Q: The target is small ribosomal subunit protein bS20 from Bdellovibrionota: MANHKSSEKRAKQDIKKNLVNKTNESKMKTSVKKVRDAVTAGDKTAAGEFFKAAQAELRKLAKTGVIKLNTAARRTARLAAQVNGVK

The starting antibody Fv, numbered sequentially along each chain, is: VH: EVQLVESGPGLVKPSETLSLTCTVSRFSLSNFIWTWIRQPPGKGLEWIGGIDSAGSTDYSSWAKSRVTISVDTSKNQFSLKLSSVTAADTAVYYCARLVFGLPGLNDAFDLWGQGTLVTVSS VL: DIQMTQSPSSLSASVGDRVTITCQSIKSIFLDYLGWYQQKPGKAPKLLIYEASTLQSGVPSRFSGSGSGTDFTLTISSLQPEDFATYYCAGETLDDPVYTFGQGTKVEIK

Here is the predicted structure of the unmutated complex.
Amino acid sequence: MANHKSSEKRAKQDIKKNLVNKTNESKMKTSVKKVRDAVTAGDKTAAGEFFKAAQAELRKLAKTGVIKLNTAARRTARLAAQVNGVK
Amino acid sequence: EVQLVESGPGLVKPSETLSLTCTVSRFSLSNFIWTWIRQPPGKGLEWIGGIDSAGSTDYSSWAKSRVTISVDTSKNQFSLKLSSVTAADTAVYYCARLVFGLPGLNDAFDLWGQGTLVTVSS
Amino acid sequence: DIQMTQSPSSLSASVGDRVTITCQSIKSIFLDYLGWYQQKPGKAPKLLIYEASTLQSGVPSRFSGSGSGTDFTLTISSLQPEDFATYYCAGETLDDPVYTFGQGTKVEIK
């Protein structure tokens, strides 16, 4: 009985965790693409605004364990370099 | 026309260090990831690692213990050192440009050197 | 470690055939930005498709790409003599900034 309850709770948590992770991945993808689109357009102001959102989404993926903290830091730094390179 | 050129010794003895340089012409090193990729004879492409103009590196898991990638922005060059080579390290070595945040093209190897064969043999 | 598997590893086809090559990654590809590359013997690879489905400048429209996440496809709608080559997929995984190539697909004359 206790093992059955523990297994059922674990299965429900896995389903919920998977949905949250997929949602956060999608938000990260959208945010990063907005930064890159703004960089491509030469719009440094928009790129900077979208960068703040992308950084938040990358940090969230690290908090939920979808990516490692060091990976989030590297991706954030490379994205910042793209924004700073806009003339 | 040839914008990335690999150079270095074509023959390396076992246990020694393989050392290659990629010279980049017509482009600044900024805003790209400069990459080493190899291809053993008759086999597929294998990513080794890359470096940005600030010197930040990423390596494949197998490369971390033996590979150092460096950049020299004053010479518009980046380099590969692969230590303790064996016959398994015999390959054509390519340098390539990974596009990163340029208009209209992202996260692709859009420019490649012609490749240089490095043979590991006694 | 194998991160990406292409299917088939080789195929024989005739000029005019429709050719489909698949690429399956163990882990999600960062931003769905998968590239397809063509390599002829003795030559460096050449970029065909980037961002999963966008044709590189100068590449014929008979090449197309599709897919997302872990599953991607390259299609050649009507194979031409110059298309006999080896094709590779490549991308960066979401959870670790490591680029990987598929094992390659050799397209040969039937």

A: Every structure and outcome here is a model's prediction, not an experimental finding.

Q: Is predicted binding weaker or stronger with heavy-chain N to S at position 31, plus light-chain E to Q at 92 and D to S at 95?

A: Much weaker, with no reliable pose. In CDR-L3, E92 forms a salt bridge with target R75, and D95 contacts target I67 and T71; heavy-chain N31 has no steady partner. Removing acids opposite a basic surface may hurt, but the substitutions' effects cannot be separated.

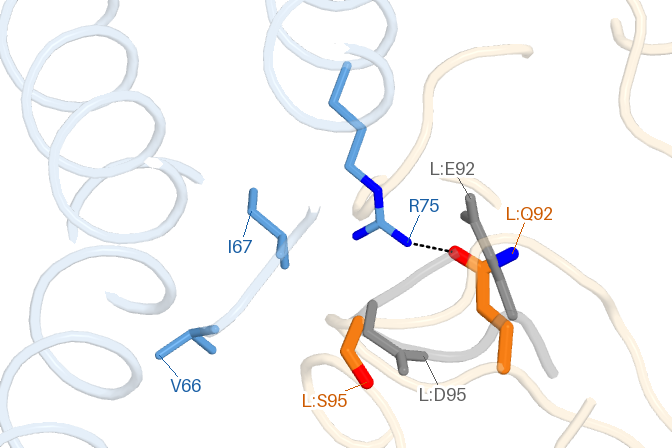
Light-chain D to S at 95 and E to Q at 92 near target V66, I67 and R75, with old side chains gray, new ones orange and target residues blue. Throughout, dashed lines are the polar contacts of just the one model drawn; the text goes by what most predictions agree on, which may be fewer bonds.

Q: Is light-chain L to F at position 31 worth pursuing?

A: No, it is predicted to bind far worse. This CDR-L1 leucine rests against M28, K29 and V32 on a target helix. With phenylalanine, no dependable pose emerges, perhaps because a rigid ring fits poorly there.

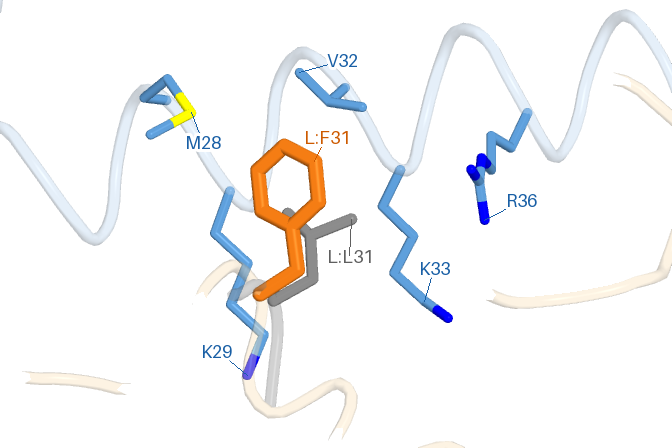
Light-chain L to F at 31, with target M28, K29, V32, K33 and R36.

Q: Is binding impaired by light-chain L to M at position 31?

A: Not at all; it is predicted to improve, and this design becomes the parent. Methionine keeps target K29 and V32 and trades M28 for K33, which light-chain Y33 stops touching. A flexible, unbranched hydrophobic chain may follow the helix better than leucine or a ring.

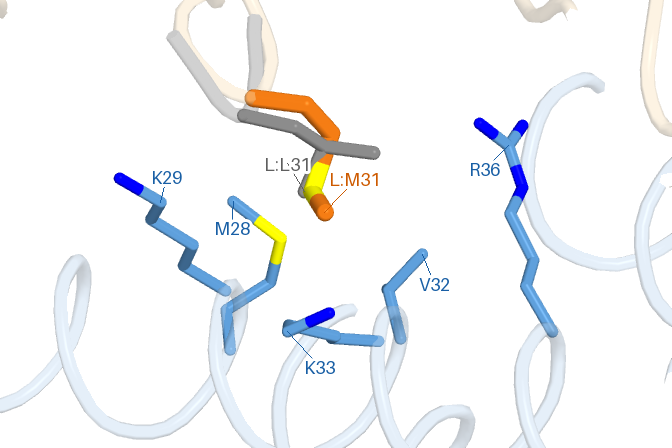
Light-chain L to M at 31, with target M28, K29, V32, K33 and R36.

Q: How would you categorise the effect on affinity of heavy-chain F to S at position 100?

A: About neutral in the model, so the parent stays. The CDR-H3 phenylalanine lies against target Q82, whereas serine only grazes Q82 and R36. The ring apparently contributes little in this parent.

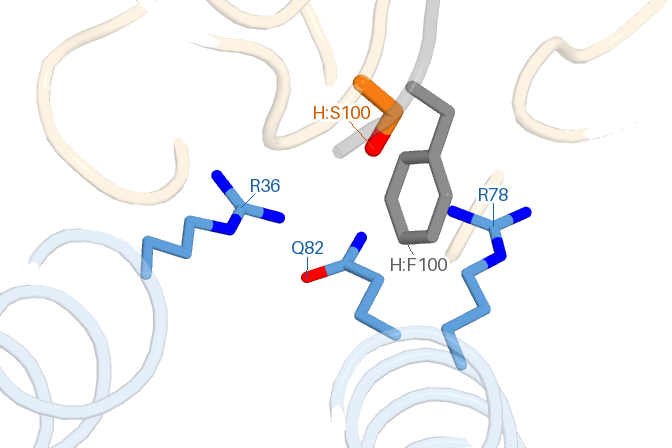
Heavy-chain F to S at 100, with target R36, R78 and Q82.

Q: How would a design fare with light-chain F to E at position 30, D to W at 95 and P to D at 97?

A: Likely far worse than the parent, and no convincing pose is found. F30 covers target M28 and R75, D95 meets I67 and T71, and P97 sits against T71. Charges replacing nonpolar contacts could be responsible, as could the bulky tryptophan.

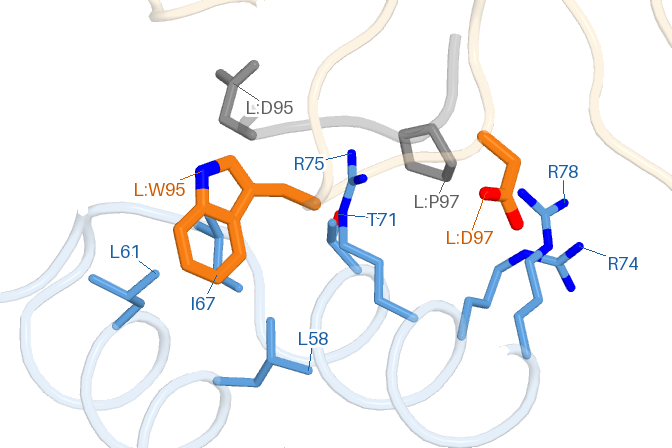
Light-chain D to W at 95 and P to D at 97, overlaid on the parent's pose near target I67, T71, R74 and R75.

Q: Does heavy-chain N to R at position 106, with light-chain F to Y at 30 and P to T at 97, enhance binding?

A: Yes, in the prediction, and all three carry forward. Y30 retains the ring's contacts with target M28 and R75, while T97 keeps T71 and adds R74. Heavy-chain N106 only brushes target R36, and arginine finds no steady partner. Elsewhere, light-chain E51 gains a salt bridge to R36, D95 a backbone-to-backbone hydrogen bond with target K68, and D96 contact with K68. Replacing proline may let CDR-L3 settle differently, though no substitution can be credited alone.

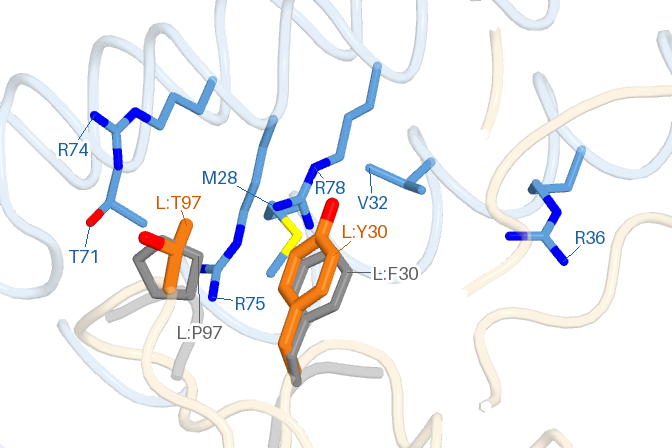
Light-chain P to T at 97 and F to Y at 30, with target M28, T71, R74 and R75.

Q: Is modelled binding weaker or stronger with heavy-chain N to M at position 31, plus light-chain L to G at 94 and D to S at 96?

A: Far weaker, without a trustworthy pose. L94 nestles against target E25 and I67, D96 forms a salt bridge with K68, and both make backbone hydrogen bonds to R75. Stripping those side chains plausibly unsettles CDR-L3. Heavy-chain N31 merely skims target A81, though its replacement may also contribute.

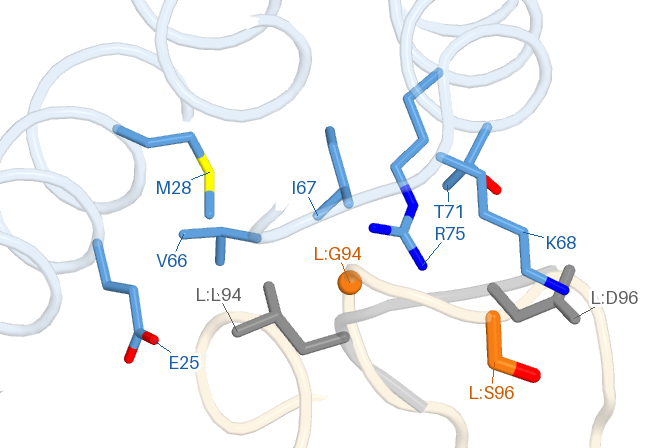
Light-chain L to G at 94 and D to S at 96, overlaid on the parent's pose near target E25, I67, K68 and R75.

Q: Is heavy-chain L to N at position 102 worth pursuing?

A: Not for binding, which is predicted to stay about level, so the parent stands. Asparagine loses this CDR-H3 leucine's contact with target V39, while light-chain D96 gains a hydrogen bond to target T71. The hydrophobic contact may be dispensable, or its loss offset.

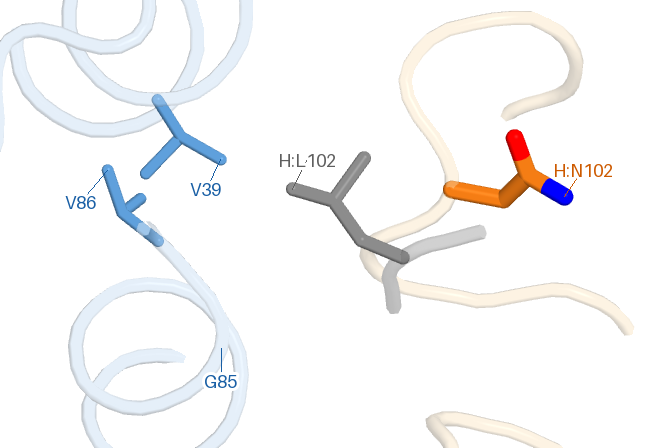
Heavy-chain L to N at 102, with target V39, G85 and V86.

Q: Is binding impaired by heavy-chain D to N at position 58 and F to S at 100, with light-chain Y to N at 30?

A: Yes, severely in the model, which cannot place the antibody reliably. The substitutions remove the CDR-H2 charge paired with target R74, the F100 ring now against R78, and the Y30 ring over M28 and R75. Serine at 100 was tolerated in an earlier parent, so suspicion leans toward the other two, without singling out either.

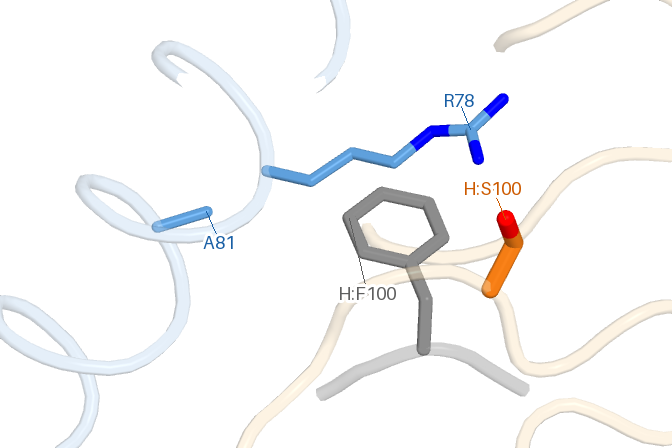
Heavy-chain F to S at 100, overlaid on the parent's pose near target R78 and A81.

Q: How would you categorise light-chain D to W at position 96?

A: Strongly affinity-reducing, by prediction, with no credible pose. Aspartate lies against K68 in a target loop and pairs with its charge, while its backbone bonds to R75. Tryptophan cannot form that salt bridge and adds considerable bulk. This lone substitution suggests the site favors a small acidic residue.

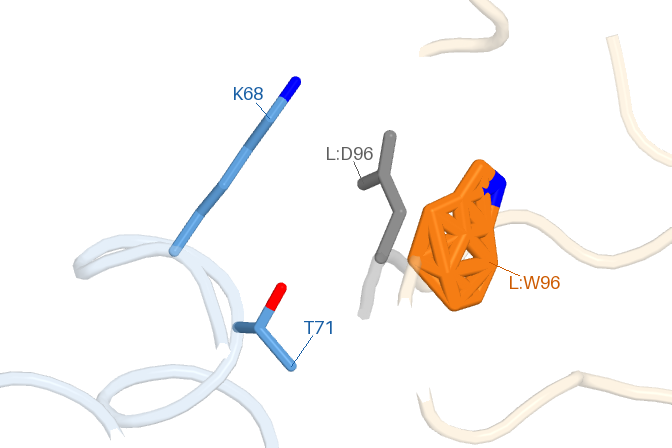
Light-chain D to W at 96, with target K68 and T71.

Q: How would a design fare with heavy-chain T to V at position 57, D to W at 58 and L to Q at 105?

A: Likely worse than the parent. V57 keeps the backbone hydrogen bond to target R74, and W58 still touches R74 but loses the salt bridge. Q105 retains contact with target R36 and adds a backbone hydrogen bond there, while light-chain D96 gains a hydrogen bond to target T71. The missing charge pair is a plausible cause, though untested alone.

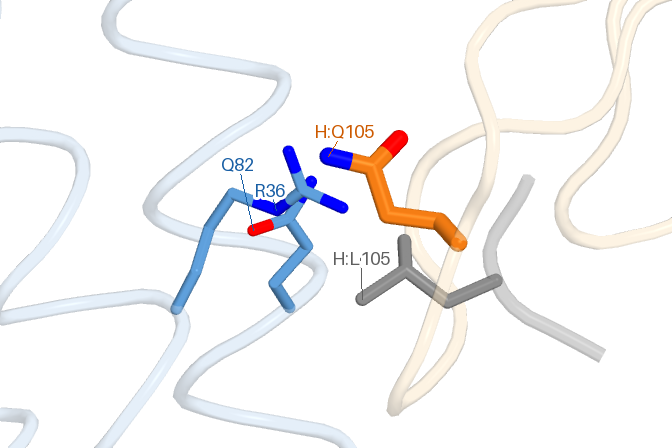
Heavy-chain L to Q at 105, with target R36 and Q82.

Q: Does light-chain T to L at position 93 enhance binding?

A: Yes, predicted binding improves, making this the new parent. Both residues hydrogen-bond to target R75 through the backbone, so the contacts don't explain the gain. Leucine might help support the shape of CDR-L3.

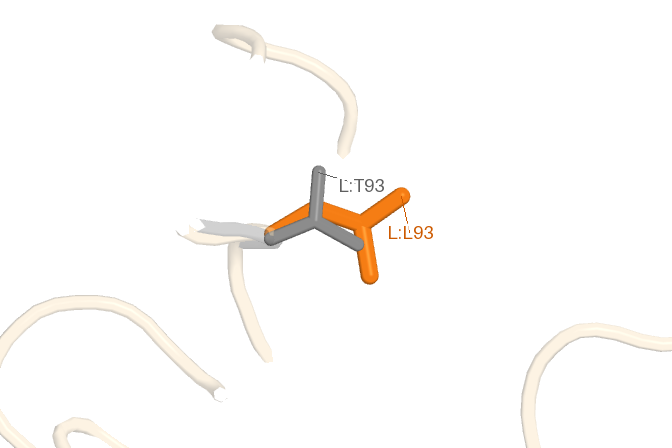
Light-chain T to L at 93, with no target residue close enough to be drawn.

Q: Is computed binding weaker or stronger with heavy-chain T to W at position 57, plus light-chain D to N at 95 and D to T at 96?

A: Much weaker. W57 goes from threonine's faint contact to a backbone hydrogen bond with target R74. However, N95 loses the backbone bond to target K68 and only grazes V66, I67 and T71. T96 keeps its backbone bond to R75 but gives up both packing and charge pairing with K68. Losing hold of that loop probably matters, consistent with the earlier result at 96.

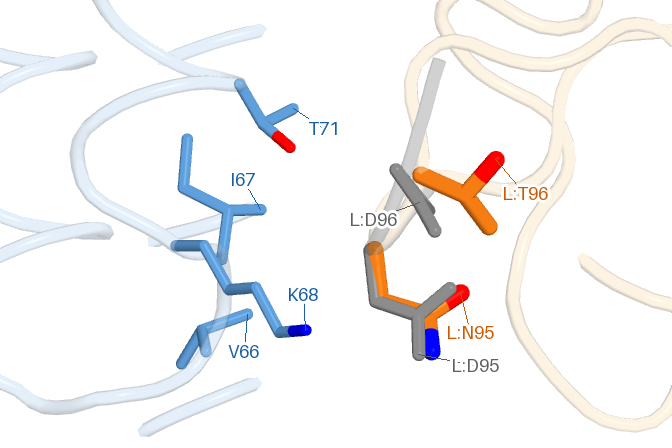
Light-chain D to T at 96 and D to N at 95, with target V66, I67, K68 and T71.

Q: Is heavy-chain S to Y at position 56 worth pursuing?

A: Not for binding; the prediction is roughly unchanged, and the parent stays. In CDR-H2, tyrosine rests on target R74, which serine hardly reaches, but heavy-chain L105 loses contact with target Q82. The changes may cancel.

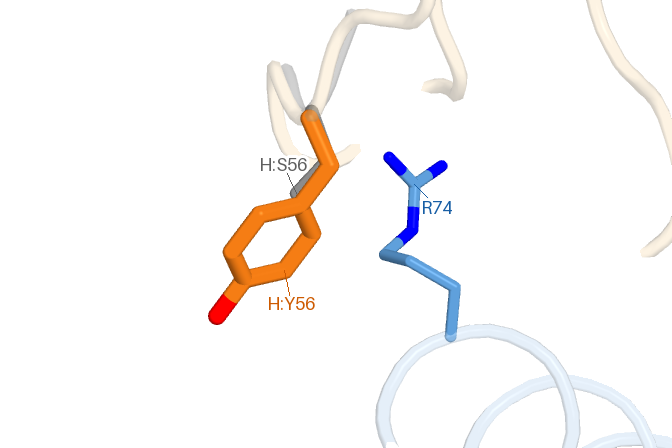
Heavy-chain S to Y at 56, with target R74.

Q: Is binding impaired by heavy-chain T to V at position 57, with light-chain M to N at 31 and D to G at 95?

A: Yes, greatly in the prediction, and no firm pose remains. Short, polar asparagine seems ill suited to replace methionine against target K29, V32 and K33, and glycine may loosen the backbone that bonds to K68. T57 has only glancing contact with target R74. The individual effects are unresolved.

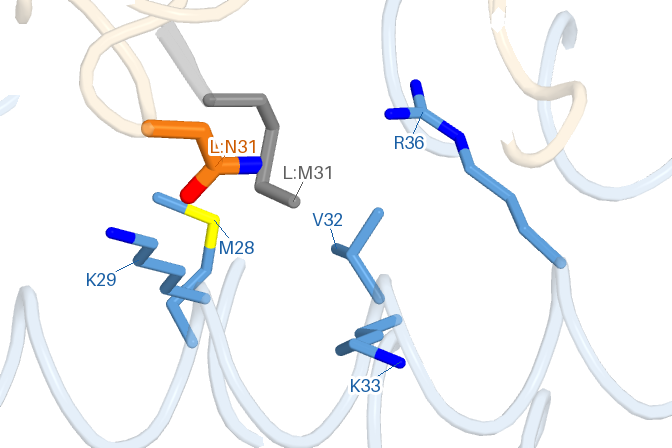
Light-chain M to N at 31, with target M28, K29, V32, K33 and R36.

Q: How would you categorise heavy-chain I to W at position 33?

A: Affinity-reducing in the model. This CDR-H1 tryptophan lies against target R78, which isoleucine scarcely touches, and light-chain D95 gains contact with target I67. Yet heavy-chain F100 and L105 lose their interactions with target Q82, and L102 leaves V39. The larger ring may displace CDR-H3.

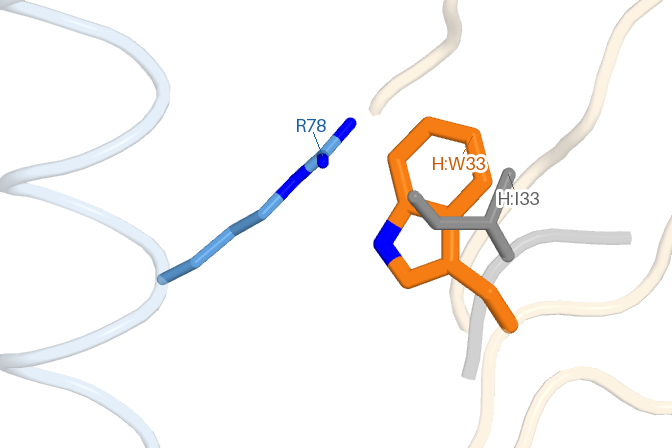
Heavy-chain I to W at 33, with target R78.

Q: How would a design fare with heavy-chain F to W at position 100, plus light-chain Y to V at 33 and L to Y at 94?

A: Likely far worse than the parent. W100 preserves the contacts with target R78 and Q82, but V33 loses tyrosine's hydrogen bond and close fit to R36. Y94 keeps target E25 and R75, exchanging I67 for M28, L61 and V66. Light-chain S28 gains a hydrogen bond to E25, while D95 loses K68 and T97 loses R74. A weakened hold on R36 and a shifted CDR-L3 could both contribute.

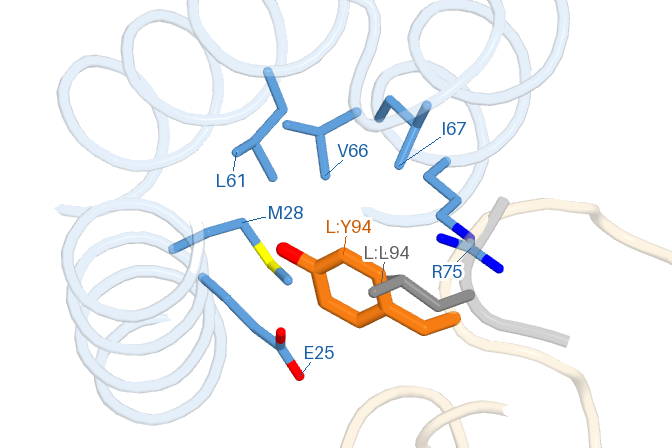
Light-chain L to Y at 94, with target E25, M28, L61, V66, I67 and R75.

Q: Which design is best overall?

A: The one combining heavy-chain N to R at 106 with light-chain F to Y at 30, L to M at 31, T to L at 93 and P to T at 97. It is predicted to bind far better than the start, with a confidently modelled interface: VH: EVQLVESGPGLVKPSETLSLTCTVSRFSLSNFIWTWIRQPPGKGLEWIGGIDSAGSTDYSSWAKSRVTISVDTSKNQFSLKLSSVTAADTAVYYCARLVFGLPGLRDAFDLWGQGTLVTVSS VL: DIQMTQSPSSLSASVGDRVTITCQSIKSIYMDYLGWYQQKPGKAPKLLIYEASTLQSGVPSRFSGSGSGTDFTLTISSLQPEDFATYYCAGELLDDTVYTFGQGTKVEIK

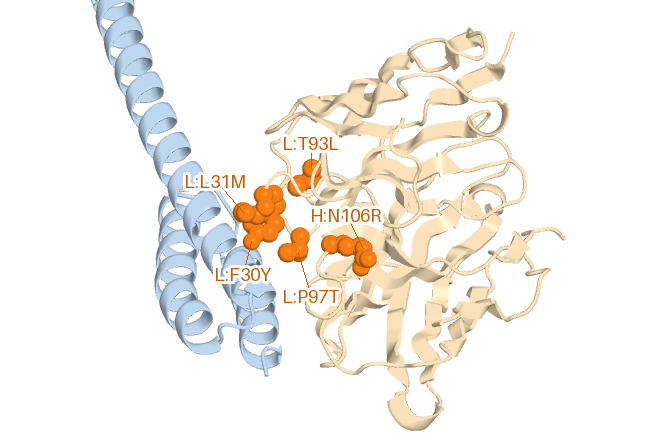
The final complex, with the target pale blue, the binder pale orange and side chains that differ from the start as orange spheres.

Q: What does this target want from a binder?

A: The predictions favor acids facing its basic residues: light-chain D96 at target K68, D32 at K29, E51 at R36 and E92 at R75 and R78, with heavy-chain D58 at R74 and R78 and D107 at R36. Of these, only D96 is tested alone.

They also favor well-fitted light-chain packing: flexible M31 along target K29, V32 and K33, aromatic Y30 over M28 and R75, Y33 at R36, and L94 against E25 and I67. CDR-L3, with L93, D95 and T97, does best when it keeps its backbone bonds to target R75 and K68. Heavy-chain 56, 100 and 102 appear more tolerant.

The predictions argue against removing interface acids, and against large rings at light-chain 31 or 96 or heavy-chain 33. An added contact seems to offer little when it costs others nearby.